Client: What surface does this antibody Fv cover on its target, an oxidoreductase from Coriobacteriia, or possibly one domain of it?

Target: MADQKYALLVDYTYFSGNHAAEIACKEELGLPLDQFGIKEVEVGPFRKAEGSDGDAWEWFYIPCPTSIFSEHWGTGGDKAGQRPLAVQVEESASMYYGTLEEMQAKMAEFDRPMVLFQL

Starting binder: VH: EVQLVQSGAEVKKPGDSLKISCKGSGYTFTDYFIGWVRQKPGKGLEWMGIILIGFNMIRYSPSSLGQVSISVDKSISTAYLQWSSLKASDTAMYYCARLPAENEKISAPDHYDYWGQGTLVTVSS VL: QSVLTQPPSVSAAPGQKVTISCSGSNSNIESNYVSWYQQLPETAPKLLIYEDDKRPSGIPDRFSGSKSGTSATLGITGLQTGDEADYYCGTFIIRLFEFVFGTGTKVTVL

Consultant: A largely hydrophobic patch of strands and loops. Heavy-chain CDR-H2 pairs with the strand M114 to Q118, while light-chain CDR-L3 meets Y12, F46 and I62. All structures and binding outcomes here are computed, not measured. Numbering is sequential along each chain, and residues given without a chain are the target's.

Client: Heavy-chain N56 hydrogen-bonds to Q118, and heavy-chain R59 to the M114 backbone. Are the swaps N56->H and R59->F predicted to strengthen or weaken binding?

Consultant: To weaken it greatly, leaving no reliable pose. Phenylalanine cannot donate arginine's hydrogen bonds, a possible cause, though either swap could be responsible.

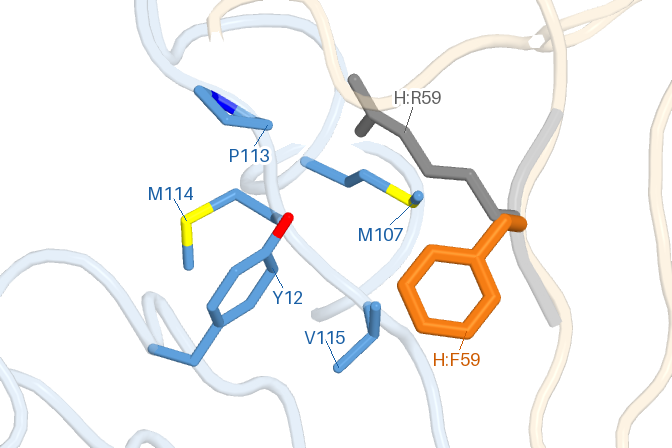
Heavy-chain R59->F laid onto the earlier pose near P113 and M114, with the old side chain gray, the new orange and target residues blue. The close-ups each come from a single predicted structure, whose polar contacts are dashed; the text counts only contacts that most of the models share.

Client: Heavy-chain M57 lies against I62, V115 and F117; light-chain S31 grazes the F46 to A49 loop. Are M57->Y and S31->D likely to be harmful?

Consultant: Yes, likely very harmful. No dependable pose emerges. A rigid ring may not fit where flexible methionine does.

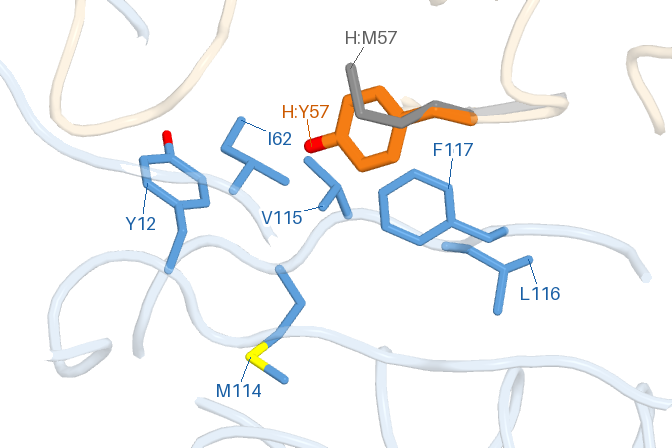
Heavy-chain M57->Y overlaid on the earlier pose near I62, V115 and F117.

Client: Light-chain L96 touches P113, and light-chain F97 touches Y12, I62 and V115. True or false: L96->I and F97->L, with heavy-chain M57->R, change binding very little.

Consultant: False; predicted binding deteriorates sharply and the pose becomes uncertain. Putting a charge into methionine's hydrophobic site is one plausible cost.

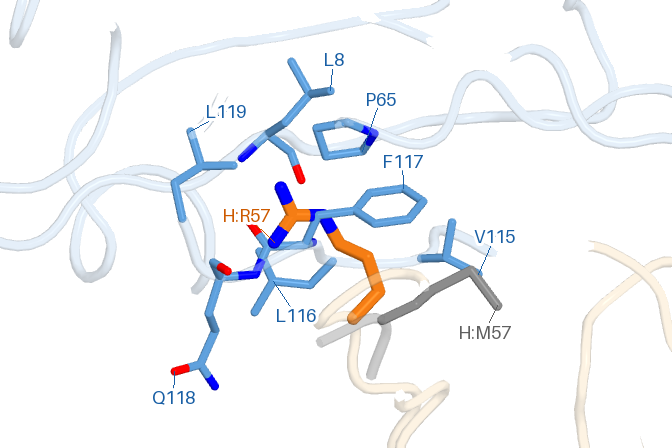
Heavy-chain M57->R overlaid on the earlier pose near V115 and F117.

Client: Light-chain I94 rests on F46. Tell me what I94->F, with light-chain F97->Y beside Y12, does to affinity.

Consultant: It lowers predicted affinity. The new phenylalanine adds Y12 and F60, but the tyrosine loses I62 and a backbone bond to Y12, and heavy-chain F55 loses its packing. The extra bulk may unseat the binder.

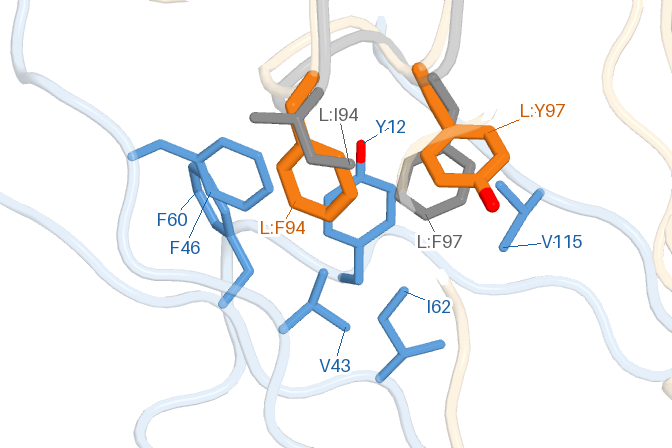
Light-chain I94->F and F97->Y among Y12, F46, F60 and I62.

Client: Light-chain R95 forms a salt bridge with E58, next to light-chain L96 on P113. What do R95->K and L96->K do to the strength of the complex?

Consultant: They strengthen it in the prediction, and this becomes the running best. Both lysines only brush the target, while light-chain Y33 gains W57. The contacts hardly explain the gain.

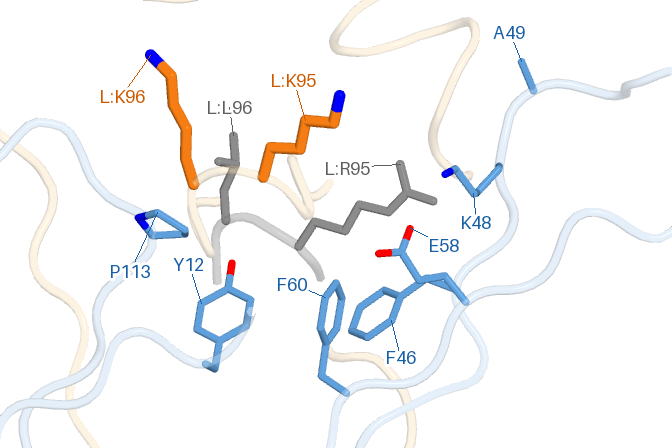
Light-chain R95->K and L96->K near Y12, E58 and P113.

Client: Heavy-chain A108 sits on F46; light-chain K54 has no stable contact. Explain whether A108->S with K54->E gains or loses affinity.

Consultant: It loses much of its predicted affinity. Neither new residue holds the target, and light-chain Y33 leaves W57. Lost packing or the charge reversal could be responsible.

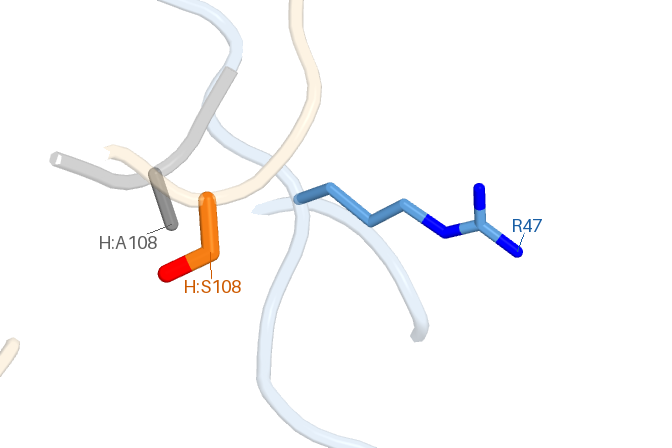
Heavy-chain A108->S near R47, with the old binder laid onto the new pose.

Client: Heavy-chain S107 grazes G44, and heavy-chain D110 makes no lasting contact. Are S107->P and D110->N predicted to strengthen or weaken binding?

Consultant: To strengthen it, so both are kept. The proline forms a backbone hydrogen bond with G44; the asparagine bonds to the P45 backbone and meets F46. Proline may stiffen CDR-H3 in a shape that suits this loop.

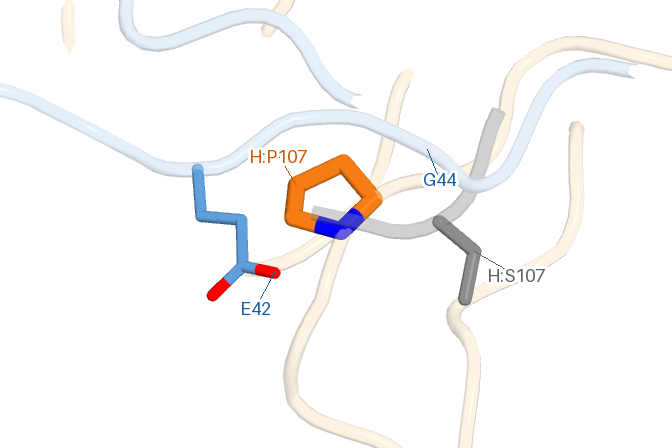
Heavy-chain S107->P near E42 and G44.

Client: Heavy-chain A108 now touches G44, while heavy-chain L52 and K105 have no steady partners. Is combining L52->Y, K105->E and A108->S likely to be harmful?

Consultant: No, likely beneficial, and all three carry forward. The serine bonds to the P45 backbone and lies against F46; the other two contribute little direct contact. Serine also appears in an earlier losing trial, so its value probably depends on its surroundings.

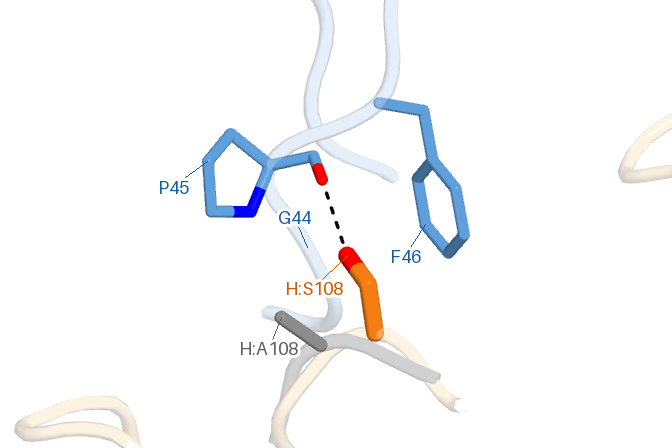
Heavy-chain A108->S beside G44, P45 and F46.

Client: Heavy-chain R59 bonds to the R112 and M114 backbones, and light-chain F92 touches F46. True or false: R59->N with F92->Y changes binding very little.

Consultant: False; modelled binding deteriorates severely. The asparagine loses both bonds, probably being too short, and the tyrosine leaves F46.

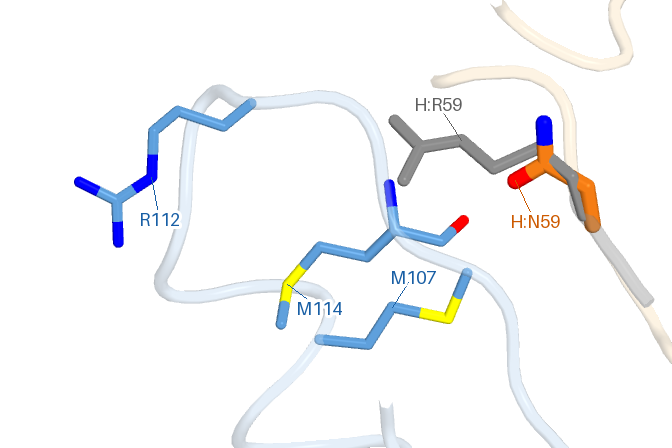
Heavy-chain R59->N near M107, R112 and M114.

Client: Heavy-chain F55 covers V41, C64, P65 and F117; heavy-chain E102 has no firm contact. Tell me what F55->Y and E102->G do to affinity.

Consultant: They raise predicted affinity, giving a new running best. The tyrosine keeps only V41 and C64, and the glycine skims G44 and P45. But the pose shifts, bringing heavy-chain F33 onto F46, heavy-chain Y52 onto V43 and heavy-chain Y60 onto L116. That reseating may explain the gain.

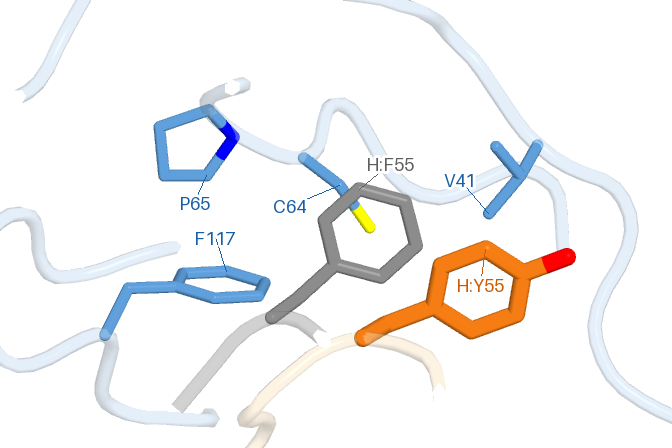
Heavy-chain F55->Y near V41, C64, P65 and F117.

Client: Heavy-chain S108 has backbone bonds with P45 and R47, and light-chain I94 touches F46, K48, E58 and F60. What do S108->N and I94->Y, plus heavy-chain Y55->F at V41 and C64, do to the complex?

Consultant: They weaken it, by prediction. The tyrosine bonds to E58 and the phenylalanine regains F117, but the asparagine loses both backbone bonds. The pose moves, undoing the three aromatic contacts just gained, which probably outweighs the additions.

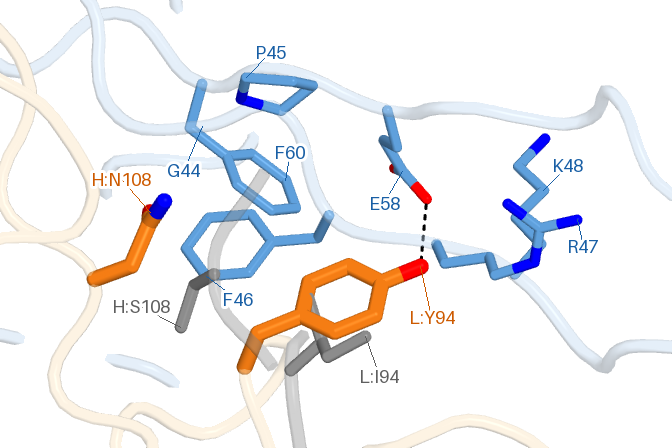
Light-chain I94->Y and heavy-chain S108->N around P45, F46, R47 and E58.

Client: Heavy-chain I58 pairs with L116, light-chain Y33 lies along R47 to A49, and light-chain F97 fills the patch between Y12, F46 and I62. Explain whether I58->L, Y33->R and F97->I gain or lose affinity.

Consultant: Neither; predicted affinity is about the same, and the running best stays. Leucine preserves the backbone pairing, and isoleucine keeps only Y12 and F60. Arginine bonds to the K48 backbone but approaches the like-charged R47. Gains and losses may cancel.

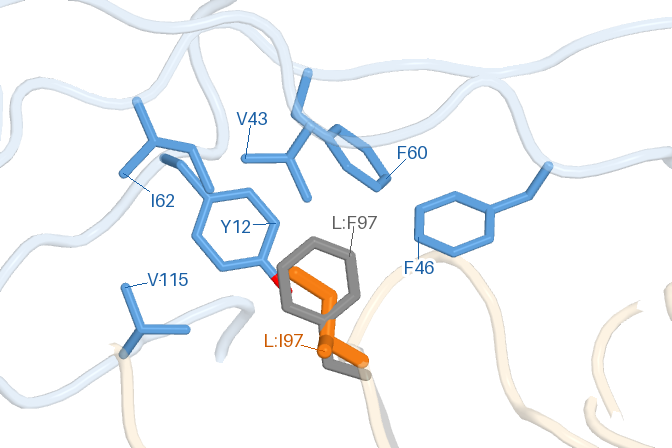
Light-chain F97->I among Y12, F46, F60 and I62.

Client: Heavy-chain F33 and light-chain I94 and F97 all touch F46. Are F33->S, I94->M and F97->Y predicted to strengthen or weaken binding?

Consultant: To weaken it. The pose shifts, and although methionine reaches F46, serine and tyrosine do not. Thinner cover over that ring is a plausible cause.

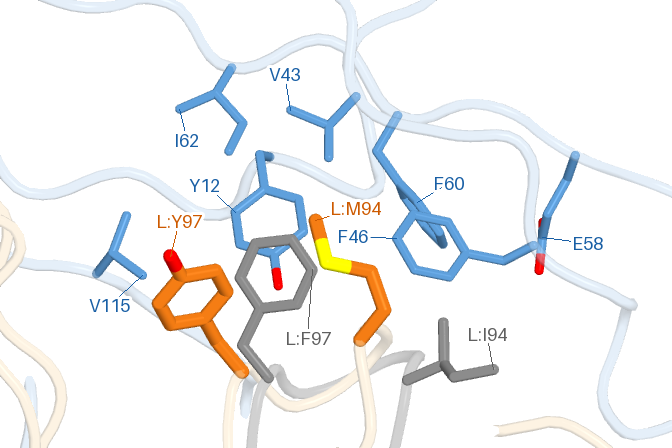
Light-chain I94->M and F97->Y near Y12, V43, F46 and F60.

Client: Heavy-chain Y55 rests on V41 and C64; light-chain E30 brushes A49. Are Y55->E and E30->W likely to be harmful?

Consultant: Yes, likely very harmful. The binder adopts a different pose, with glutamate against K39 and tryptophan against R47 and E50. A charge probably suits the hydrophobic V41 site poorly.

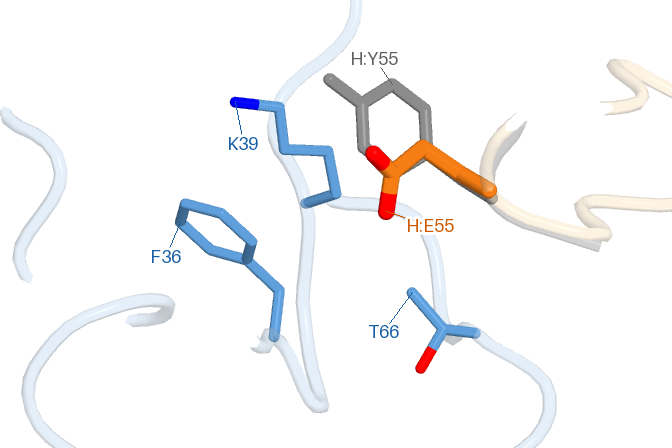
Heavy-chain Y55->E near F36, K39 and T66, with the old binder laid onto the new pose.

Client: Light-chain K96 now forms a salt bridge with D111. True or false: K96->L, with heavy-chain Y55->D at that V41 site, changes binding very little.

Consultant: False; predicted binding deteriorates drastically, with no trustworthy pose. Removing both a ring and a salt bridge may be too much.

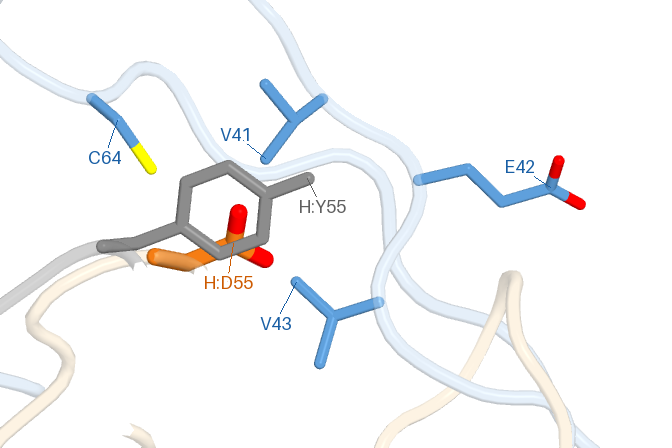
Heavy-chain Y55->D overlaid on the earlier pose near V41, E42 and C64.

Client: Heavy-chain E104 sits near the like-charged E42. Tell me what E104->Y does to affinity alongside heavy-chain Y55->M and light-chain F97->Q, both at hydrophobic contacts.

Consultant: Predicted affinity falls steeply, and no pose is convincing. Any relief of repulsion seems outweighed, perhaps because polar glutamine replaces a well-packed ring.

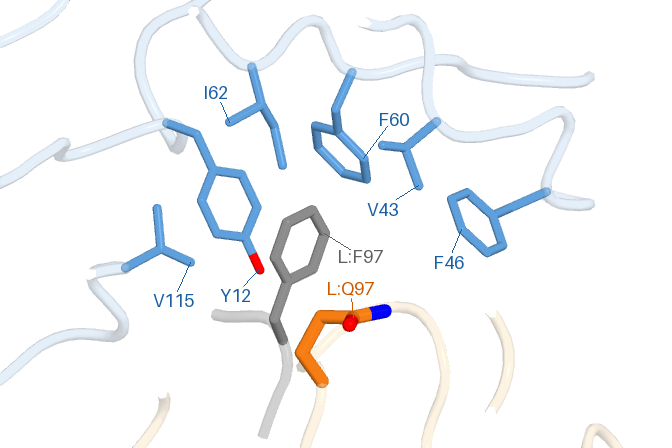
Light-chain F97->Q among Y12, F46, I62 and V115.

Client: Heavy-chain F33 touches F46, and heavy-chain P109 has no regular partner. What do F33->L and P109->A do to the strength of the complex?

Consultant: They weaken the modelled complex. Leucine misses F46, alanine only grazes it, and heavy-chain P107 loses P45, R47 and W57. Removing a proline may loosen CDR-H3.

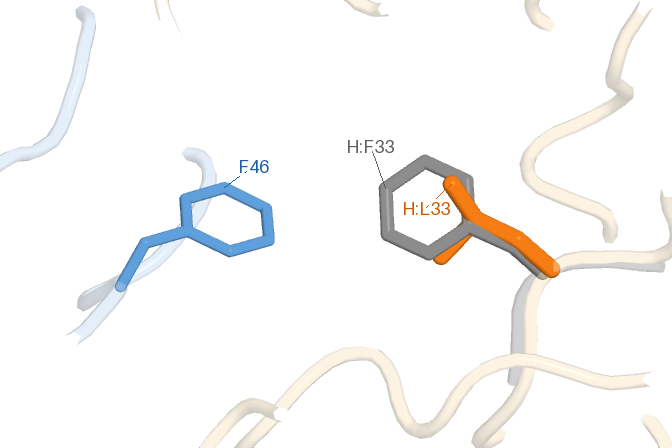
Heavy-chain F33->L near F46.

Client: Which design is best overall, and what does this target want?

Consultant: The one reached with heavy-chain F55->Y and E102->G, predicted to bind far better than the start: VH: EVQLVQSGAEVKKPGDSLKISCKGSGYTFTDYFIGWVRQKPGKGLEWMGIIYIGYNMIRYSPSSLGQVSISVDKSISTAYLQWSSLKASDTAMYYCARLPAGNEEIPSPNHYDYWGQGTLVTVSS VL: QSVLTQPPSVSAAPGQKVTISCSGSNSNIESNYVSWYQQLPETAPKLLIYEDDKRPSGIPDRFSGSKSGTSATLGITGLQTGDEADYYCGTFIIKKFEFVFGTGTKVTVL

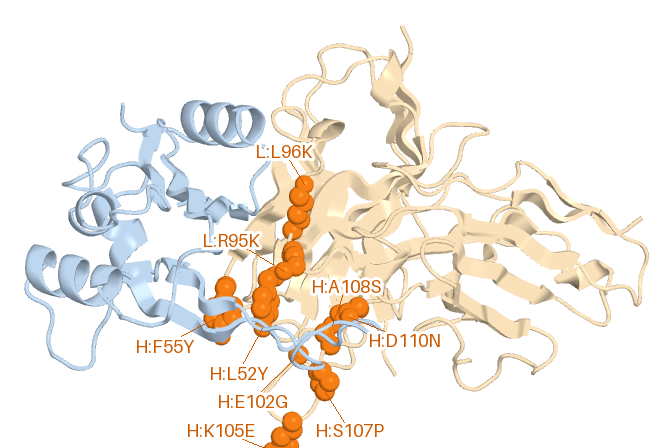
The final complex, with the target pale blue, the binder pale orange and side chains that differ from the start as orange spheres.

Consultant: Swaps come in groups, so individual roles are inferred. Along the M114 to Q118 strand, the predictions favor flexible, hydrophobic heavy-chain M57, backbone pairing at heavy-chain 58, and the long hydrogen-bond donor heavy-chain R59. Over V41 and C64, they favor an aromatic ring at heavy-chain 55.

Around F46, they favor hydrophobic cover from heavy-chain F33 and light-chain F92, I94 and F97, with heavy-chain P107, S108 and N110 fitted to the P45 to R47 loop. At the edges, light-chain K95, K96 and E51 complement E58, D111 and R47.

They disfavor acids at heavy-chain 55, replacing heavy-chain M57 or R59, shrinking heavy-chain F33, rings at light-chain 94, and tyrosine or glutamine at light-chain 97.